# Side-chain substitutions in a minibinder against a FecR domain-containing protein

The target is a FecR domain-containing protein from Gammaproteobacteria.

Target sequence: MLRVLGLAAGVGGAAWLAREEGAILLADHRTAPGQRLAVELEDGSRLLLNTRSAVDVRFDAGQRLLRLRAGEILLESAAMHGRRDARPLIVATEHGAVQALGTRFTVRLFDGRTVVNV

Starting binder: MPVRVLLPNFPEEYKKEIEKRLKEALESEESNIGIDLYYPAKEPSEKGRLTIILRRISENQLQITIEAQ

Folding the sequences together gives this model.
């Protein structure tokens, strides 16, 4: 019994790790080295991913959240294109967050810091 | 002001002082302004430090760095 449970826990642990890596690899938008990607978001904002970047999109009824997990993005808010959305548009990293107030800006994630250029 | 910096992990009782310091930094005419924010660590091995650096690159360009220790 204990050896069977140990095998099941070991197989379950490896499967769990494989699923977690798969979920990380399935980030909403990702770019490889040398790759860039342009995405139109459902609110009309435009998101440009630079090389080696990963971002999750978490839009809901209360806010428009983008979580930058790696690399760099350029965000052009929908307001710049004449579209209105009252939900705050936010880019978050592990270091903090910035709310767009109808403009465009870049967010770049480094080890230990987040750099925003407006 | 084209963006607003959000500090969701900072204690509520310090937010007024933080907002005051951010406003003063944004109103300054200086090229570079650093704000060091310290908060109590929950664990002895943790150090609660947040640094916000505002740098004016040009009349139309602002750089904001958020650094957590």
């Amino acid at each position: 019994m204990l050896r069977v449970l140990g095998l099941a826990a070991g197989v379950g642990g490896a499967a769990w790790l494989a699923r977690e890596e798969g979920a990380i690899l399935l980030a909403d938008h990702r770019t490889a080295p040398g790759q860039r990607l342009a995405v139109e978001l459902e609110d009309g904002s435009r998101l440009l991913l630079n090389t080696r970047s990963a971002v999750d999109v978490r839009f809901d009824a209360g806010q428009r959240l983008l979580r930058l997990r790696a690399g760099e993005i350029l965000l052009e808010s929908a307001a710049m294109h004449g579209r209105r959305d009252a939900r705050p548009l936010i880019v978050a990293t592990e270091h903090g967050a910035v709310q767009a107030l109808g403009t465009r800006f870049t967010v770049r994630l480094f080890d230990g810091r987040t750099v925003v250029n407006v | 002001m084209p963006v607003r910096v959000l500090l969701p992990n900072f204690p509520e009782e310090y937010k007024k002082e933080i907002e005051k310091r951010l406003k003063e930094a944004l109103e300054s005419e200086e090229s570079n302004i650093g704000i060091d924010l310290y908060y109590p660590a929950k664990e002895p091995s943790e150090k609660g430090r947040l640094t916000i650096i505002l740098r004016r690159i040009s009349e139309n360009q602002l750089q904001i760095t958020i650094e957590a220790q």

All structures and binding effects described here are computed predictions, not measurements.

## Round 1: P2E + L6Q

Binder Pro2 touches target Thr103 and Val118 and forms a backbone hydrogen bond with Leu101. Binder Leu6 rests against target Ile90, Ala97 and Gln99.

From what the model says, the pair likely diminishes binding, and no reliable pose emerges. Both substitutions put polar groups where nonpolar ones packed, so either could be responsible. The starting design stays.

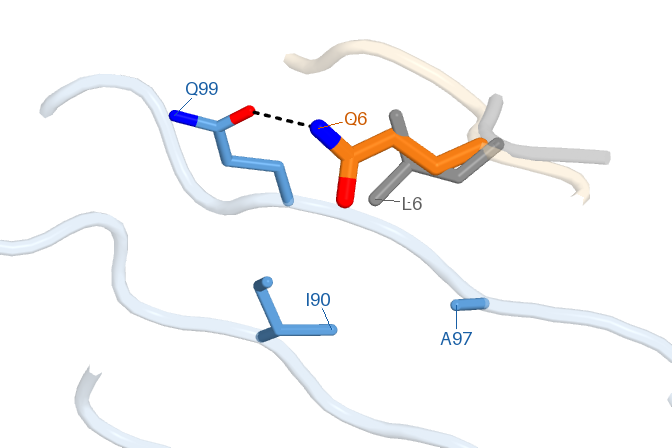
L6Q near target Ile90, Ala97 and Gln99, with the old side chain gray, the new one orange and target residues blue. These views use one predicted model apiece and draw its polar contacts as dashes; some don't hold up in repeat predictions, and the text doesn't count them.

## Round 2: R4F + I66G

Binder Arg4 hydrogen-bonds to target Gln99. Binder Ile66 touches target His95 and pairs its backbone with Thr114.

These substitutions leave a much weaker predicted binder, with no dependable pose, and are dropped. Phenylalanine lacks arginine's hydrogen-bonding side chain, while glycine removes packing and may loosen the strand.

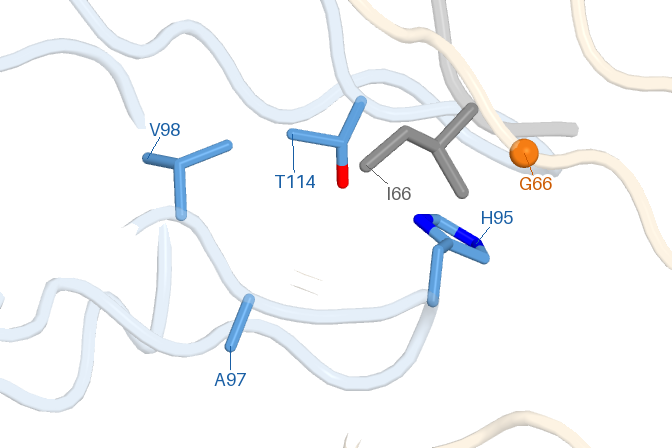
I66G laid onto the earlier pose, near target His95, Ala97, Val98 and Thr114.

## Round 3: M1Y + R4T

Binder Met1 grazes target Leu101, and binder Arg4 bonds with target Gln99.

I'd call this pair a heavy loser for predicted binding, and it is discarded. The pose is uncertain. Losing Arg4 is a theme shared with round 2, but tyrosine's bulk could also matter.

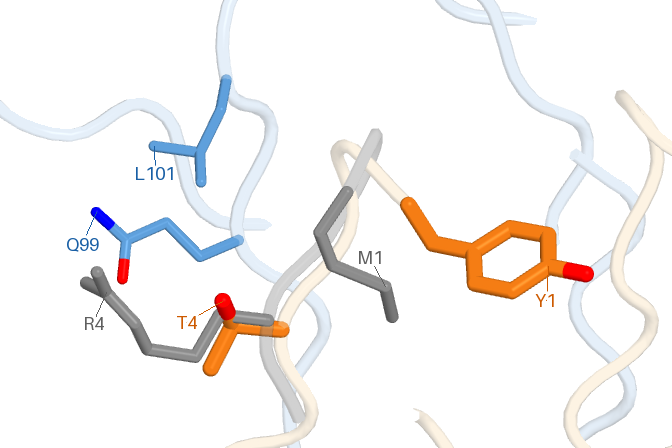
M1Y + R4T near target Gln99 and Leu101.

## Round 4: M1S + T65I

Binder Met1 skims target Leu101, while binder Thr65 lies against target Arg113.

The model suggests enhanced binding, making this the best design so far. Ser1 remains peripheral. Ile65 touches target Val115 as well as Arg113, and binder Val3 gains contact with target Val98. Isoleucine keeps threonine's strand-friendly branching and adds nonpolar surface, a plausible explanation, though it is not tested alone.

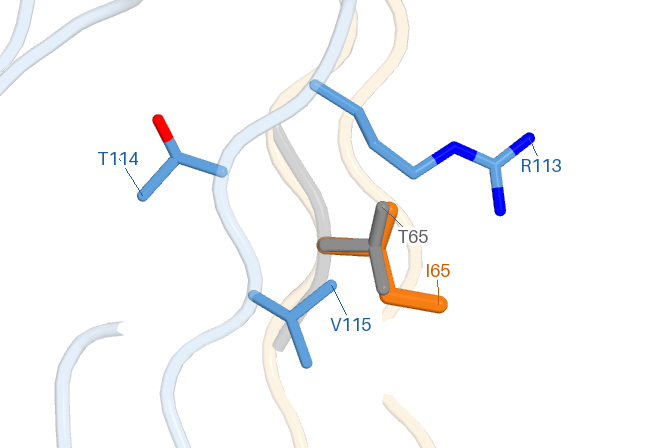
T65I near target Arg113, Thr114 and Val115.

## Round 5: Q63E

Binder Gln63 touches target Val115 and hydrogen-bonds to Asn117.

Q63E leaves a roughly equal predicted binder and is not adopted here. Glu63 forms a salt bridge with target Arg108 and touches Val115 and Asn117, but the hydrogen bond disappears. One polar interaction may simply offset the other.

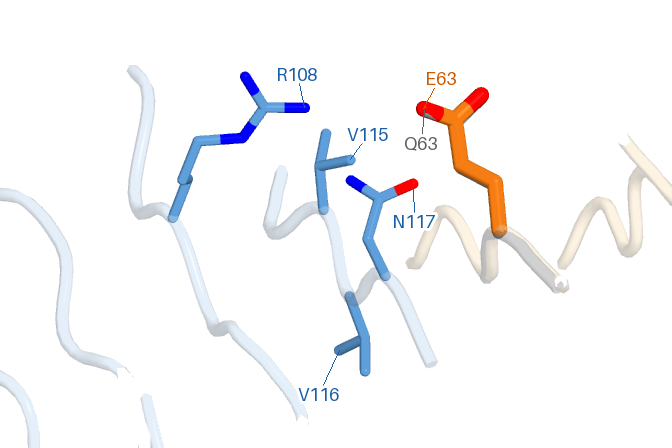
Q63E near target Arg108, Val115 and Asn117.

## Round 6: Q61S

Binder Gln61 only brushes target Val118.

I'd call Q61S neutral for predicted binding, so the round 4 design stays. Serine makes the same marginal contact, suggesting that the longer side chain adds little.

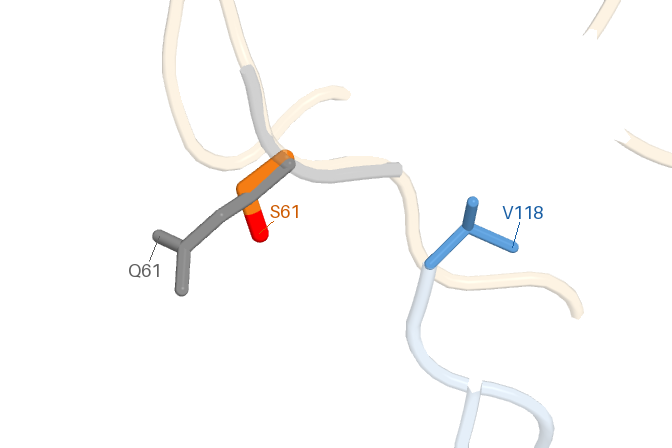
Q61S near target Val118.

## Round 7: V5L + L7F + Q61S + Q63E

Binder Val5 grazes target Ala97, and binder Leu7 has no steady partner. Binder Gln61 brushes target Val118, while Gln63 contacts the target's Val115 and Asn117.

According to the model, the combination likely enhances binding, and all four carry forward. Leu5 packs against target Val98, Phe7 skims target His95 and Gly96, and Ser61 stays marginal. Glu63 has both the Arg108 salt bridge and the Asn117 hydrogen bond, although binder Leu6 loses its packing with target Gln99. Since Q61S and Q63E were individually neutral, the larger nonpolar residues are the likelier contributors.

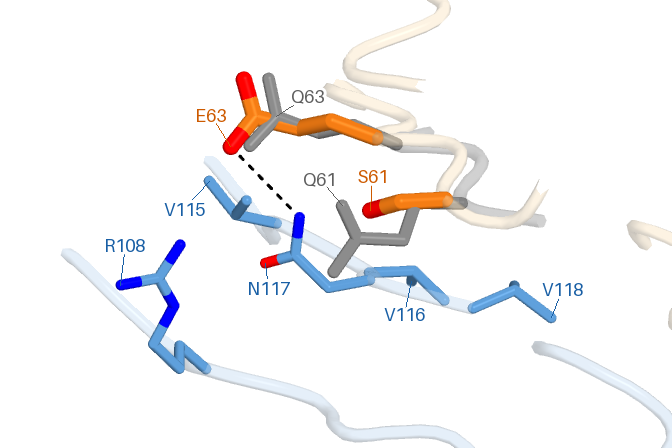
Q61S + Q63E near target Arg108, Val115, Asn117 and Val118.

## Round 8: N9G + S61G

Binder Asn9 and Ser61 lightly touch target Glu94 and Val118, respectively.

The pair leaves an about equally good binder in the prediction and is not kept. Gly9 has no steady contact, while Gly61 still grazes Val118. Both side chains appear dispensable.

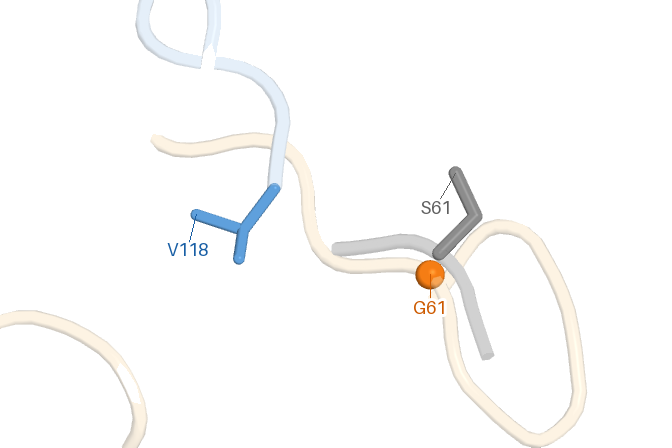
S61G near target Val118.

## Round 9: R4Y + L5M + S61P + I66E

Binder Arg4 and Ile66 pair their backbones with target Gln99 and Thr114, and Ile66 also touches target His95. Binder Leu5 meets target Val98, and binder Ser61 brushes target Val118.

I'd call this set a major loser for predicted binding. It yields no trustworthy pose and is dropped. Proline could distort the strand and glutamate puts charge at a packing site, but no single cause can be isolated.

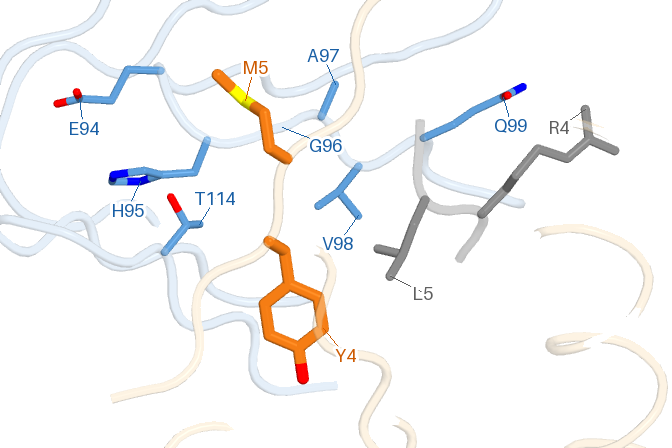
R4Y + L5M laid onto the earlier pose, near target Ala97, Val98 and Gln99.

## Round 10: E19D + A68L

Binder Glu19, in a helix, has no steady target contact. Binder Ala68 touches target His95.

The model points to enhanced binding, and this becomes the best design so far. Asp19 also lacks a partner, while Leu68 keeps His95. Binder Leu6 regains packing with target Gln99, and binder Ile64 gains it with target Val116. The larger residue at 68 may seat the strand better, though E19D could contribute indirectly.

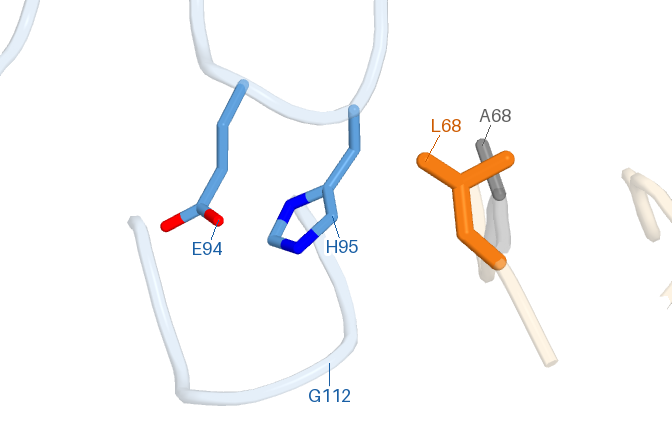
A68L near target Glu94, His95 and Gly112.

## Round 11: N60Q + I64K

Binder Asn60 skims target Val118. Binder Ile64 meets target Val116 through both packing and a backbone hydrogen bond.

These substitutions leave a far weaker predicted binder and are rejected. Neither new residue holds a steady contact. The pose shifts, so that binder Ile33, Ile35 and Leu37 pair with target Val118, Val116 and Thr114. A charged lysine at a nonpolar site probably disfavors the original arrangement.

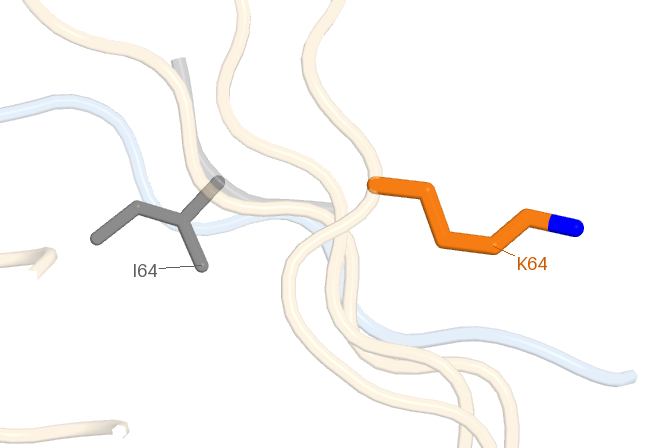
I64K with the old binder laid onto the new pose, and no target residue close enough to draw.

## Round 12: P2L + R4S + E63D + I66N

Binder Pro2 contacts target Leu101, Thr103 and Val118, and binder Arg4 pairs with target Gln99. Binder Glu63 touches target Val115 and Asn117, while binder Ile66 meets target His95 and Thr114.

I'd call the set a severe loser for predicted binding, and it is discarded. No pose is convincing. Aspartate and asparagine generally suit strands poorly, but the blame cannot be apportioned.

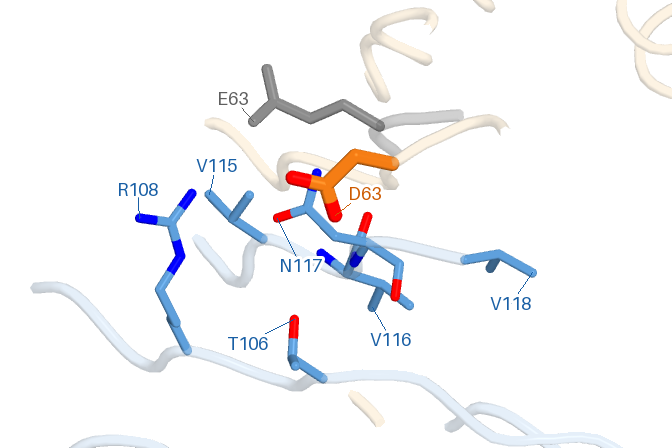
E63D laid onto the earlier pose, near target Arg108, Val115 and Asn117.

## Round 13: F7T + L68I

Binder Phe7 grazes target His95, and binder Leu68 packs against it.

From what the model says, binding likely falls sharply, so the round 10 design stays. Ile68 retains His95, but Thr7 has no steady contact. Target Asn117 now hydrogen-bonds to binder Ser61 instead of Glu63. Losing the aromatic ring may matter more than rearranging the branch at 68.

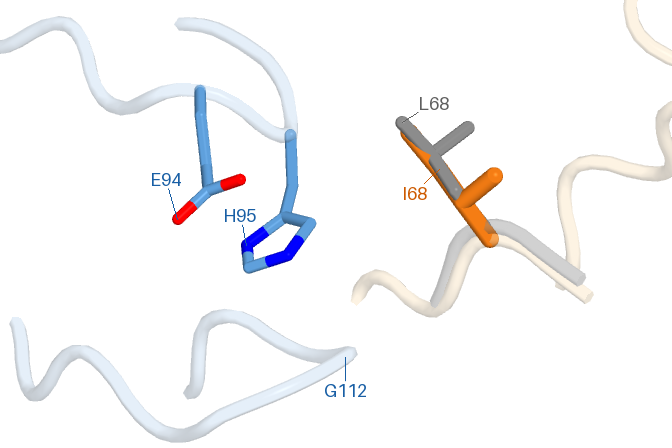
L68I near target Glu94, His95 and Gly112.

## Round 14: V3S + L62Y

Binder Val3 nestles among target Val98, Phe105 and Val118. Binder Leu62 forms a backbone hydrogen bond with target Val118.

The pair leaves a much weaker predicted binder without a reliable pose, and is dropped. Serine seems too small and polar for this hydrophobic cluster, though tyrosine may also interfere.

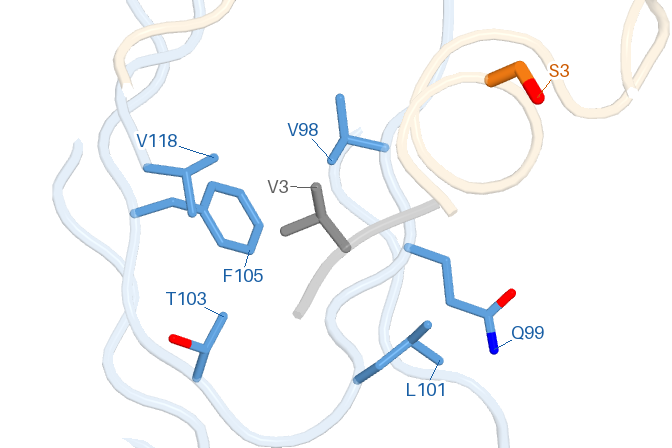
V3S laid onto the earlier pose, near target Val98, Phe105 and Val118.

## Round 15: V3A + L62Y

Again, binder Val3 starts against target Val98, Phe105 and Val118, with binder Leu62 bonded to Val118.

I'd call this pair a big loser for predicted binding, and it is not kept. Tyr62 preserves the backbone bond, but Ala3 only brushes the target and misses Phe105. Binder Pro2, Leu5 and Ile64 also lose packing. Side-chain volume at 3 probably matters, although both variants share L62Y, which could explain both losses.

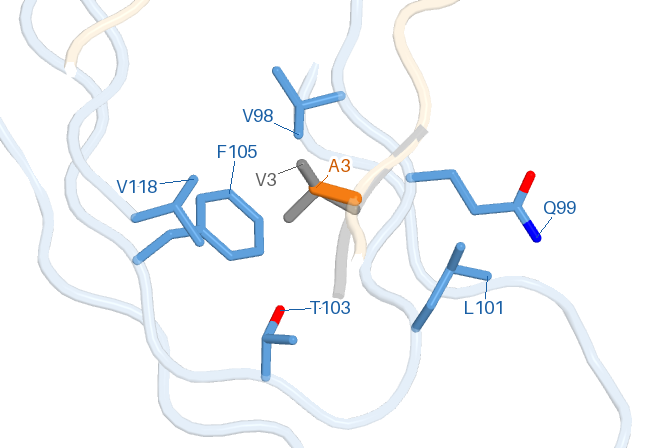
V3A near target Val98, Phe105 and Val118.

## Round 16: E30D + L68V

Binder Glu30 has no steady target contact, and binder Leu68 lies against target His95.

The model indicates enhanced binding, and both substitutions carry forward. Asp30 still has no partner. Val68 keeps His95 and adds a backbone hydrogen bond with target Gly112, so extended strand pairing may explain the gain. Branching alone seems insufficient, since Ile68 showed no such bond, and E30D may play a part.

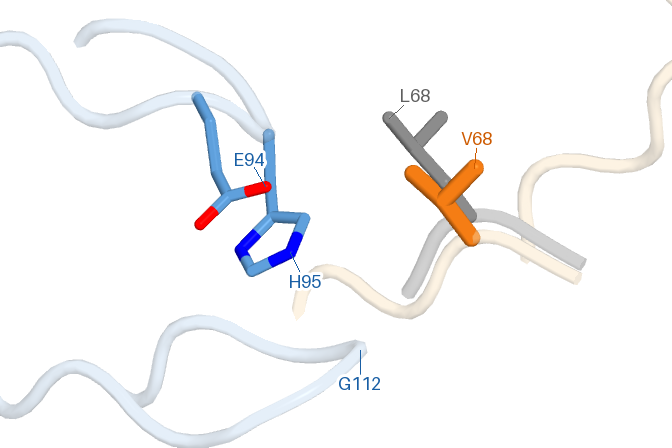
L68V near target Glu94, His95 and Gly112.

## Round 17: S31P

Binder Ser31 sits in a loop with no steady target contact.

S31P leaves a stronger predicted binder, now the best design so far. Pro31 has no steady partner either, so contacts do not explain the result. Proline may stiffen the loop.

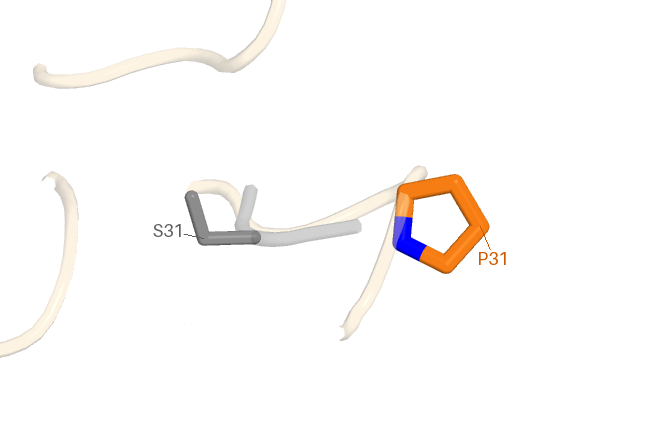
S31P with the old binder laid onto the new pose, and no target residue close enough to draw.

## Round 18: F7L

Binder Phe7 lightly touches target His95 and Gly96.

I'd call F7L a substantial loser for predicted binding, and Phe7 stays. Leu7 has no steady contact, and binder Leu5 loses its packing against target Val98. As round 13 hinted, the ring matters more than its light contacts suggest, perhaps because it positions the neighboring strand.

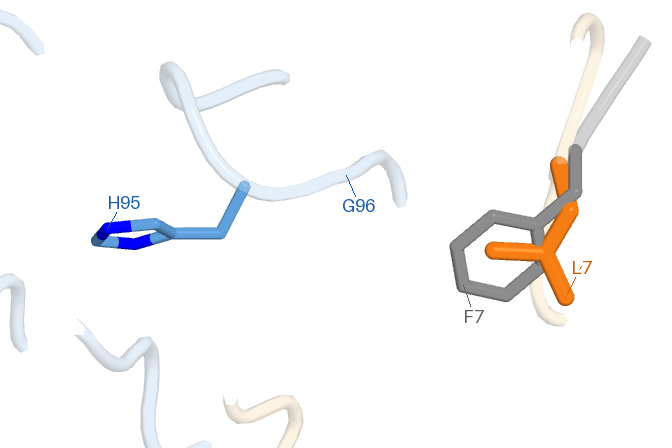
F7L near target His95 and Gly96.

## The final design and what this target wants

The best design overall comes from round 17. It is predicted to bind far better than the start, with a confidently modelled interface, and carries M1S + V5L + L7F + E19D + E30D + S31P + Q61S + Q63E + T65I + A68V.

Final binder: SPVRLLFPNFPEEYKKEIDKRLKEALESEDPNIGIDLYYPAKEPSEKGRLTIILRRISENSLEIIIEVQ

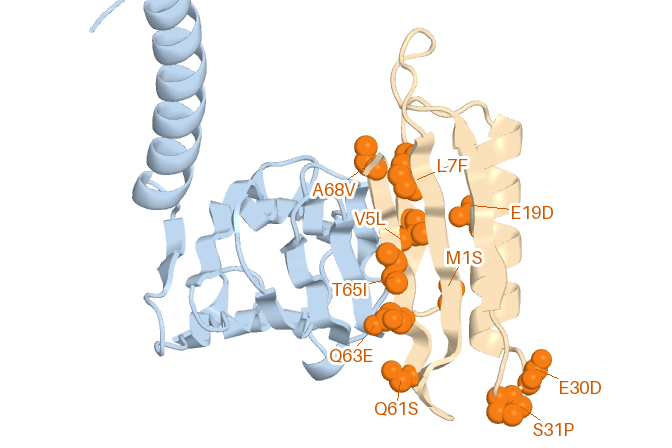
The final complex, with the target pale blue, the binder pale orange and side chains that differ from the start as orange spheres.

The predictions favor a binder that pairs backbones with two target strands. Binder positions 2, 4 and 6 bond to target Leu101, Gln99 and Ala97, while positions 62, 64, 66 and 68 bond to target Val118, Val116, Thr114 and Gly112.

Along the first stretch, the favored binder residues are Pro2, Arg4 and nonpolar Val3, Leu5 and Leu6, which together cover target Ile90, Val98, Phe105 and Val118. An aromatic Phe7 follows. Along the second, they are Leu62, isoleucines at 64 to 66 and a compact Val68. Glu63 suits target Arg108 and Asn117, though alone it offers no predicted gain. Binder positions 9 and 61 tolerate small residues, and proline helps at 31.

The predictions argue against shrinking Phe7, shrinking or charging the nonpolar strand residues, and replacing Arg4. Only the Phe7 warning rests on a single substitution, while the others are inferred from combinations.